A loop tryptophan is the most distinctive residue of this site on the Mth938-like domain-containing protein. Other loop residues complete the surface, including a phenylalanine, two histidines and the cysteine that ends the chain.

Target sequence: MIDSYSFGRIVIDGKTYTSDVIIYPDNVNDCWWRKSGHLLQNEDLTDVIQYNPEVLIVGTGDNGLMKVPNDTKQFLESKGIELISEETRKACDIYNKLKGRRKVVAAFHLTC

Starting minibinder sequence: GLSEEEEVIEEFEEALENQEKDLQEELEAVRGNEEKVDIAFEVIMRLLQKLYRRAARRAPSRRLRRILRRLLRRAKRRFRRFRRRVLQ

Predicted structure:
Amino acid sequence: MIDSYSFGRIVIDGKTYTSDVIIYPDNVNDCWWRKSGHLLQNEDLTDVIQYNPEVLIVGTGDNGLMKVPNDTKQFLESKGIELISEETRKACDIYNKLKGRRKVVAAFHLTC
Amino acid sequence: GLSEEEEVIEEFEEALENQEKDLQEELEAVRGNEEKVDIAFEVIMRLLQKLYRRAARRAPSRRLRRILRRLLRRAKRRFRRFRRRVLQ
């Protein structure tokens, strides 16, 4: 459960994180960074694909500066993974609504 | 060996270069907002440190670690200068 989000800071199940995260049902990867900071590429999602969620929720930053290119969208679709991509504040709300109802993983950029 | 050491240096330099524009964009997007600039800058410093640690795990010699620390220090200096500019 995401308890709160603000620029550069997210609280998940009472624990505070200040770096970009991937949220799995049973754990949080707080050592996630992308090859290019504002571009989400297939190689940044290797562990997510291996986990094989029903839905990947992507938070693109407080200002939406992280982009999800068409190649990445097509790759996820080819793996049968539904993509929901929103600015991170909205993505957090969607995560809390879907968690527990579907097999969800969330990948959040916390700053811009 | 020696070719492995050169590879570690080149990979770390490339990692720093790959991040520089996007991390500067982070600071630019919050120009004039001291609180958000400070938060973004701390995130940048932590990322640079993580990149250094990843490279250092492959660095068996004291000489190689010294080179990597020097590269890290230079990158941090560039971001400190950029931080000052966005707060002017």

The 88-residue binder meets the target through helices 1 and 2. All structures and effects on binding are computed estimates, untested by experiment. Each mutant is made from, and compared with, the best design so far, called the template. Edited residues belong to the binder, and their contact partners to the target.

## Mutant 1

R46N shortens a helix 2 arginine that hydrogen-bonds to target T18. Following this edit, the binder is predicted to bind more strongly, and it becomes the template. N46 makes no persistent contact here, so the contacts do not explain the gain.

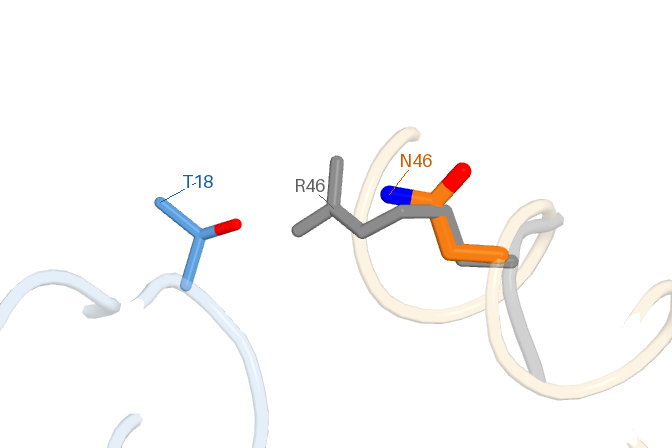
R46N beside target T18, with the old side chain gray, the new one orange and target residues blue. Here and below, any dashes link polar atoms that lie close in one sampled model; the text goes by what most predictions agree on, which may be fewer bonds.

## Mutant 2

D22Y and E26N replace helix 1 carboxylates: D22 bonds to target S36, G37 and H38, and E26 to H38, H109, T111 and the C112 backbone. K36F and A40L alter helix 2 residues lying against F7, with K36 also salt-bridging D62. These edits sharply lower predicted affinity. Y22 reaches H109 and T111, but N26 bonds only to H38 and the salt bridge disappears, suggesting poor compensation for the lost polar contacts.

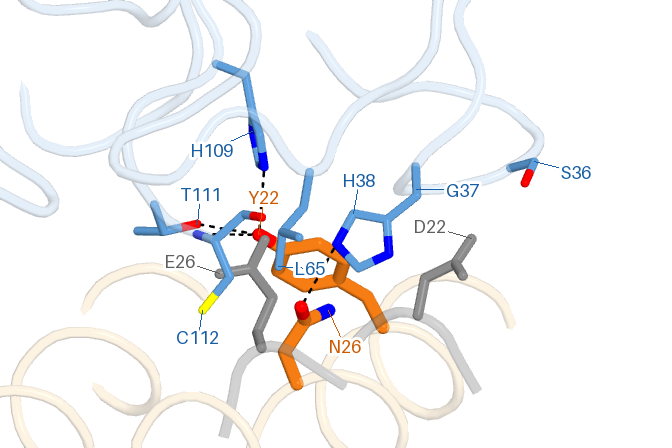
D22Y and E26N with target S36, G37, H38, H109 and T111.

## Mutant 3

Q19S shortens a helix 1 glutamine bonded to the target backbone at R34 and K35, while A40W and L47Y enlarge residues touching F7 and W33, respectively. For predicted binding, this is a large step backward. Binder S19 loses contact while both aromatics keep their partners, though their bulk may crowd the interface.

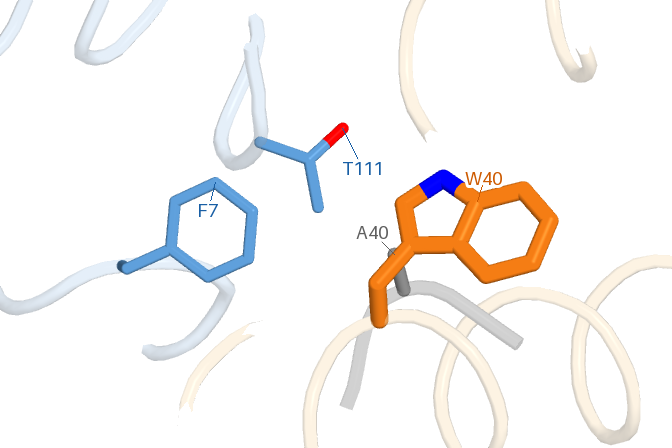
A40W with target F7 and T111.

## Mutant 4

E26R changes the histidine-bound glutamate, A29Q an alanine against target C112, and L47F a leucine against W33. Modeled binding deteriorates greatly. Q29 meets L65 and F47 adds W32, but R26 lies near target R34, where like charges may repel. Binder Q19 and D22 also lose hydrogen bonds.

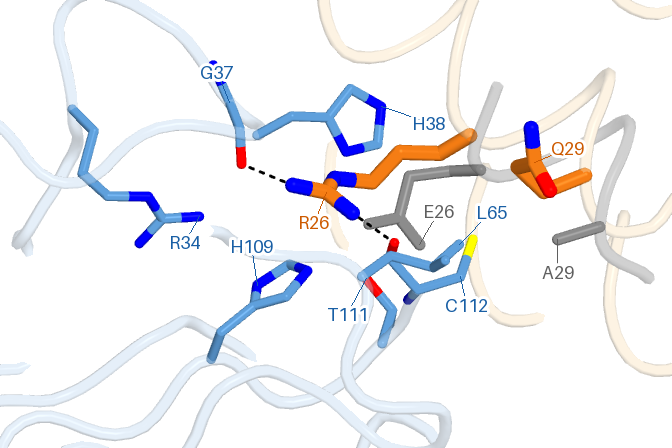
E26R and A29Q with target R34, H38, L65, H109 and C112.

## Mutant 5

On helix 2, K36M and A40T alter neighbors of target F7, and L51R and R54Q neighbors of W33. Following these edits, the binder is expected to bind far more weakly. M36 and R51 keep their aromatic partners, but T40 only grazes F7, Q54 disengages and the D62 salt bridge is lost. Looser packing around both rings may contribute.

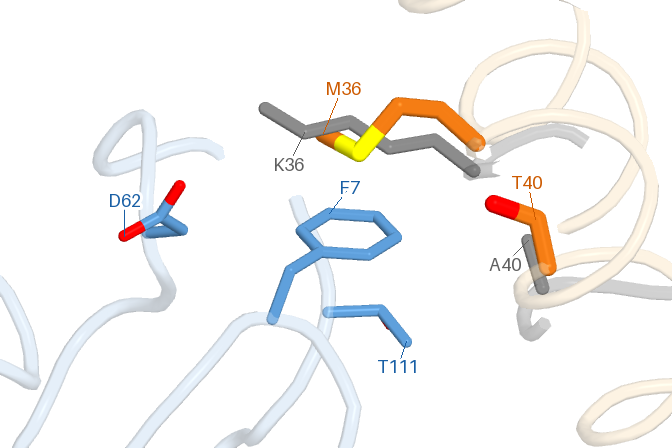
K36M and A40T with target F7, D62 and T111.

## Mutant 6

E26Q neutralizes the histidine-bound glutamate, I39R adds charge against target F7, and K50Q replaces a lysine touching D30 and W33. The combination lowers predicted affinity. Q50 keeps both partners, but Q26 hydrogen-bonds only to T111 and R39 approaches target R9. Lost bonds and repulsion are both plausible causes.

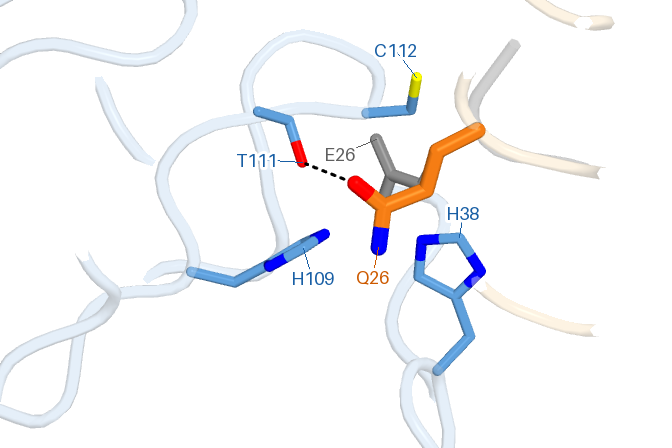
E26Q with target H38, H109, T111 and C112.

## Mutant 7

N18R replaces a residue skimming target K35 and S36, and E26G removes the histidine-bound side chain. A29L and A40M enlarge alanines against C112 and F7. In computed binding, this is a major setback. R18 meets K35, L29 adds N63 and M40 reaches T111, but these contacts probably cannot offset the glutamate's missing hydrogen bonds.

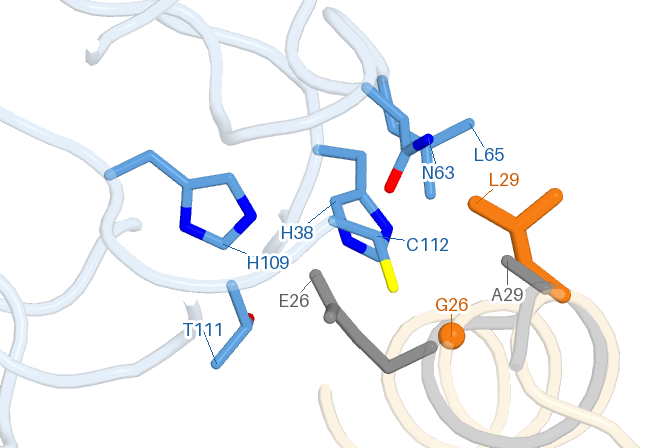
E26G and A29L with target H38, N63, H109, T111 and C112.

## Mutant 8

Q19W and K50W replace residues bonded to the target backbone, and K36I the lysine touching F7 and D62. The prediction is that binding deteriorates markedly. W19 spreads over the W33 loop, W50 touches C31 and W33, and I36 retains F7. The added nonpolar surface apparently does not repay the lost bonds to target D30, K35 and D62.

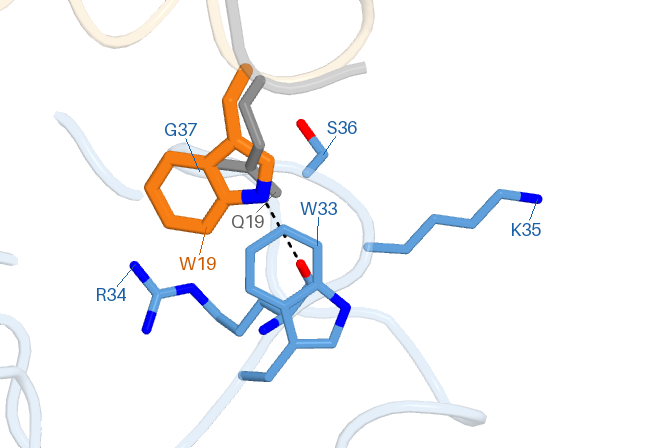
Q19W with target W33, R34, K35, S36 and G37.

## Mutant 9

N18Q and Q19A alter residues beside the target's K35 loop, A29V enlarges the alanine against C112, and N33S changes a binder loop residue with no lasting contact. Following these edits, the binder is predicted to bind more strongly, and all four enter the template. Q18 hydrogen-bonds to S36, and V29 fits against N63, L65 and C112. These gains may outweigh the bonds lost at binder positions 19 and 22, although no edit is isolated.

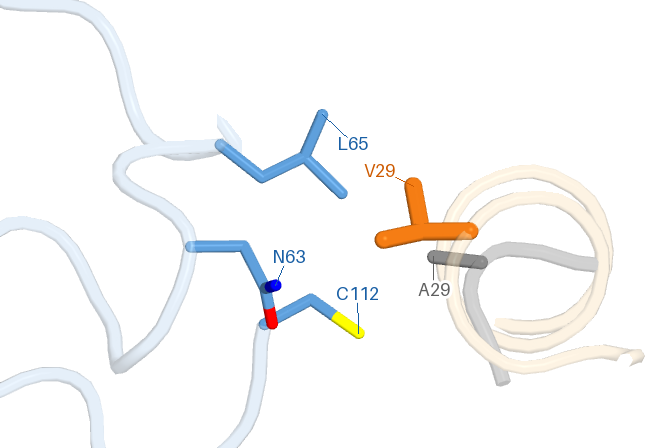
A29V with target N63, L65 and C112.

## Mutant 10

Q18F and E25N replace the hydrogen-bonding partners of target S36 and H38, while K36R and L47F alter residues against F7 and W33. Together they reduce expected affinity. Both phenylalanines make contact and R36 salt-bridges D62, but the hydrogen bonds from positions 18 and 25 vanish, which may account for the decline.

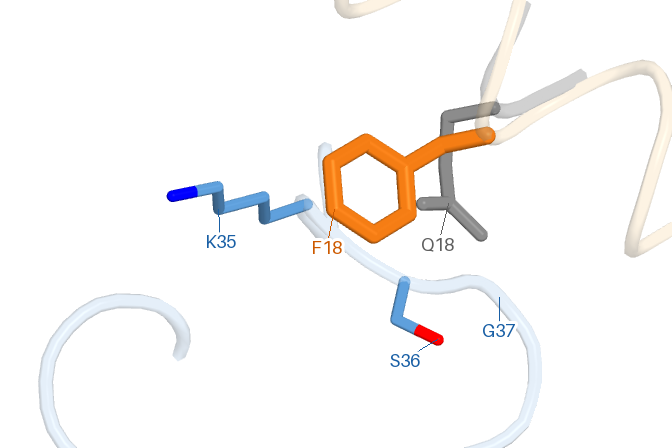
Q18F with target K35, S36 and G37.

## Mutant 11

E26D shortens the histidine-bound glutamate, while V30M and I39T alter residues against target F7. In modeled binding, this falls far behind the template. M30 and T39 keep F7, but D26 hydrogen-bonds only to H38. Charge alone seems insufficient without the reach to H109 and T111.

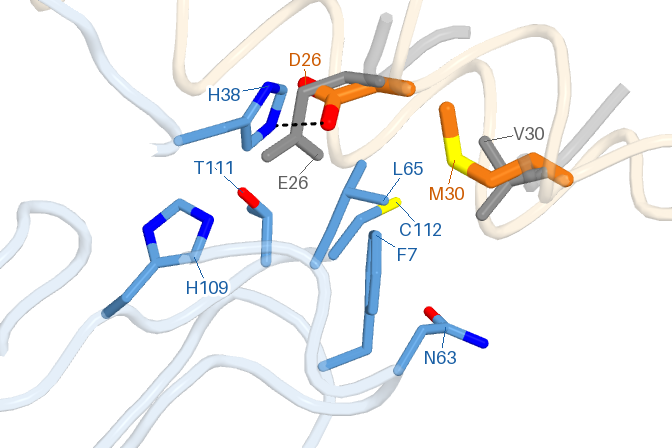
E26D and V30M with target F7, H38, H109, T111 and C112.

## Mutant 12

D22H and E26Y replace carboxylates bonded to target G37 and the histidines, respectively. V29F enlarges the valine against N63, L65 and C112, and I39V trims a neighbor of F7. Predicted binding deteriorates steeply. F29 and V39 keep their partners, while H22 and Y26 bond to R34 and G37, probably a poor exchange for the glutamate's network.

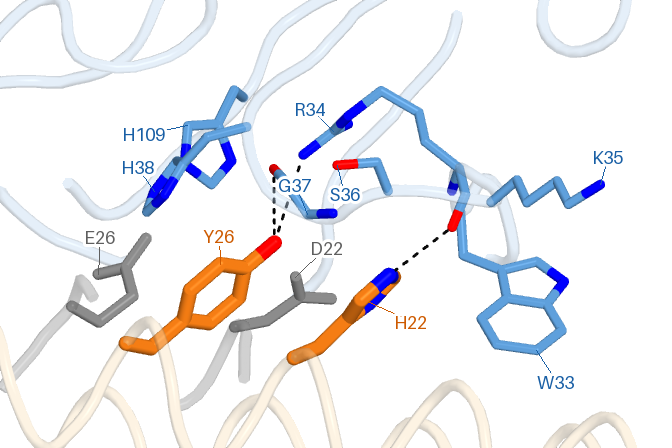
E26Y and D22H with target W33, R34, G37, H38 and H109.

## Mutant 13

V43T introduces a hydroxyl where helix 2 touches target T111. Following this edit, the binder is predicted to bind about as strongly as before, and the template keeps valine. T43 retains the contact, presumably because the two branched side chains have similar shapes.

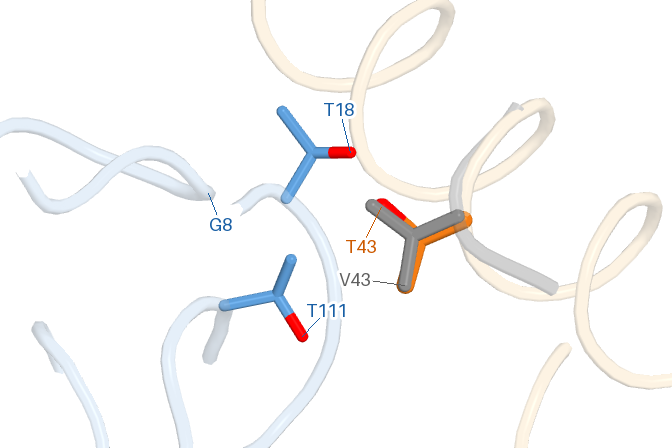
V43T with target G8, T18 and T111.

## Mutant 14

D22L and E26W replace the carboxylates at target G37 and the histidines, and L51A trims a leucine against W33. These edits greatly lower computed affinity. L22 and W26 touch the target without hydrogen-bonding, and A51 loses contact. Covering polar groups without bonding to them is probably costly.

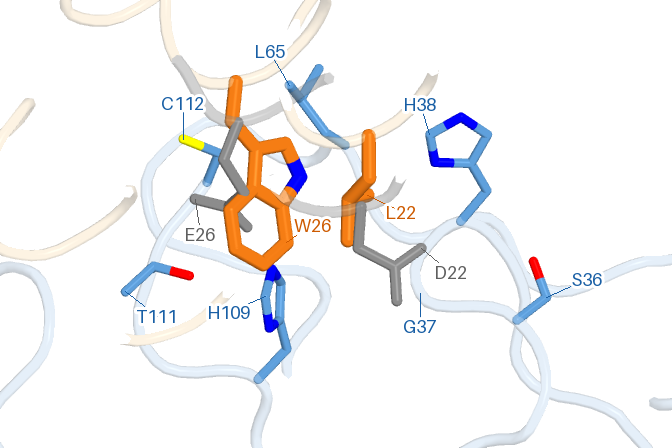
E26W and D22L with target G37, H38, H109, T111 and C112.

## Mutant 15

E26L replaces the histidine-bound glutamate, K36M and I39W alter neighbors of target F7, and R54M a neighbor of W33. For predicted binding, this is a long step backward. No reliable bound arrangement emerges, so new contacts cannot be assigned to explain the loss.

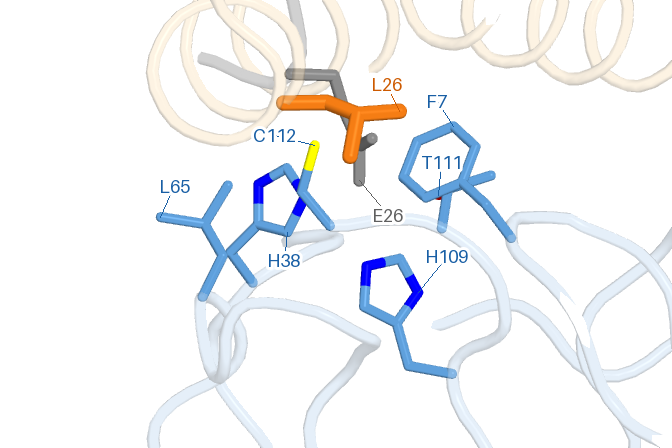
E26L, overlaid on the template's pose, with target H38, H109, T111 and C112.

## Mutant 16

A15I on helix 1 and Y52F on helix 2 alter residues without persistent target contacts, while L47Q replaces a leucine against W33. The prediction is that binding improves, and all three edits enter the template. Binder I15 and A19 now touch W33, while Q47 spans target S19 and W33. Binder K50 and R54 leave the tryptophan, but its new packing may be more favorable; individual contributions are unresolved.

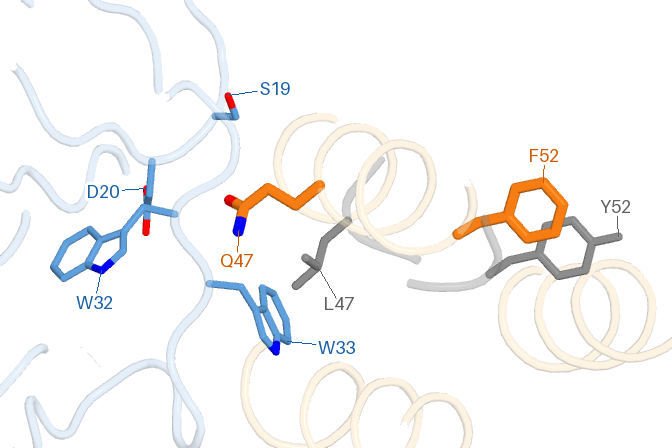
L47Q and Y52F with target S19, D20, W32 and W33.

## Mutant 17

I15M changes a neighbor of target W33, E25S and E26V replace glutamates bonded to H38, and V43N alters a valine against G8, T18 and T111. Following these edits, modeled binding is far weaker. S25 keeps its bond and N43 gains backbone bonds, but M15 only brushes W33 and V26 touches C112 alone. The glutamate's lost network is again a likely contributor.

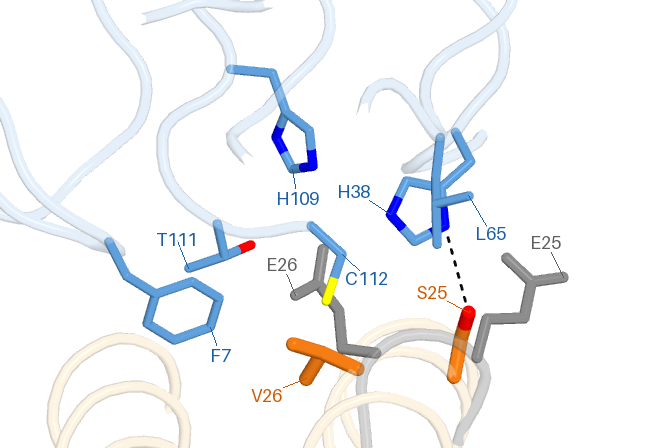
E26V and E25S with target H38, H109, T111 and C112.

## Mutant 18

E26H alone replaces the glutamate bonded to target H38, H109, T111 and the C112 backbone. This edit sharply lowers predicted affinity. H26 preserves the side-chain hydrogen bonds but loses the backbone bond, and binder N46 and Q47 also shed contacts. The site appears to require the carboxylate's charge or geometry as well as hydrogen bonding.

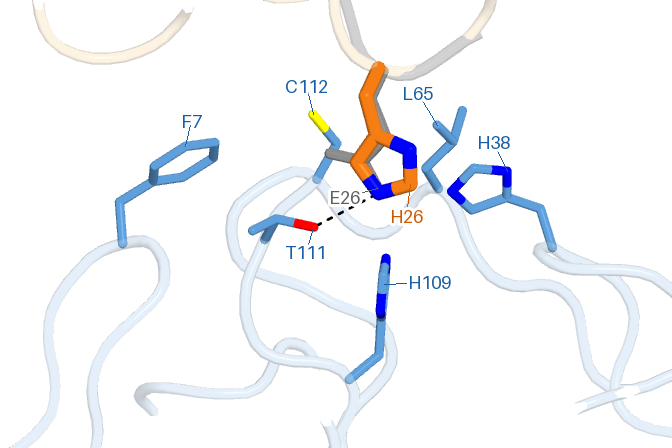
E26H with target H38, H109, T111 and C112.

## Mutant 19

F82I changes a helix 3 residue away from the target. In predicted binding, it is neither a clear gain nor a clear loss, and the template stands. I82 likewise makes no contact, which probably explains the indifference.

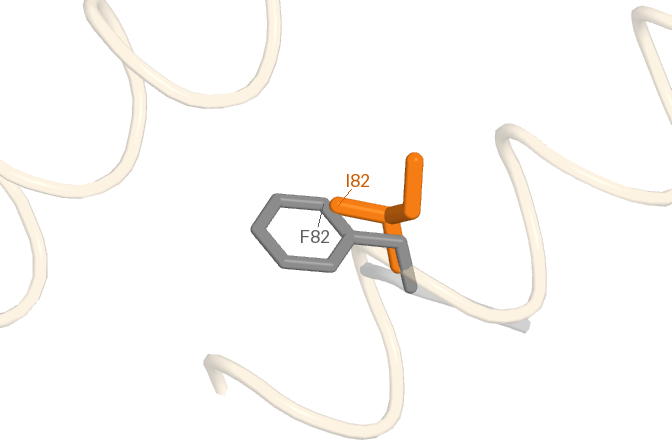
F82I, with no target residue close enough to be drawn.

## Final design and target preferences

Mutant 16 is the best design, with far better predicted binding than the start and a confidently modeled interface. It carries A15I, N18Q, Q19A, A29V, N33S, R46N, L47Q and Y52F.

Final sequence: GLSEEEEVIEEFEEILEQAEKDLQEELEVVRGSEEKVDIAFEVIMNQLQKLFRRAARRAPSRRLRRILRRLLRRAKRRFRRFRRRVLQ

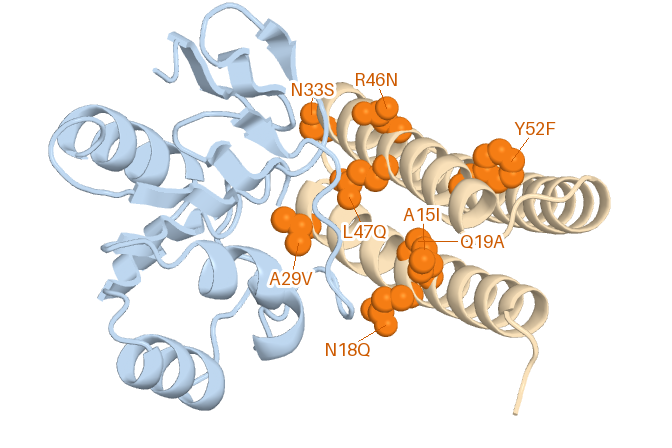
The final complex, with the target pale blue, the binder pale orange and side chains that differ from the start as orange spheres.

Above all, the predictions favor glutamate at binder position 26, bonded to target H38, H109, T111 and C112. Every mutant replacing it fares worse, although only E26H tests the position alone. Nearby, binder D22 and E25 supply polar bonds to G37 and H38.

Around this center, the models favor small to medium aliphatic side chains: binder V29 against N63, L65 and C112; V30, I39 and A40 around F7, joined by K36; and I15, A19 and L51 around W33. Position 43 accepts valine or threonine. Polar residues suit the remaining edge, with binder Q18 at S36, N46 at T18, Q47 at S19, K50 salt-bridging D30 and R54 at C31.

The predictions argue against shortening, neutralizing or enlarging E26. Less directly, because the evidence comes from combined edits, they disfavor enlarging A40, placing positive charge near target R9 or R34, and trading hydrogen bonds for aromatic bulk.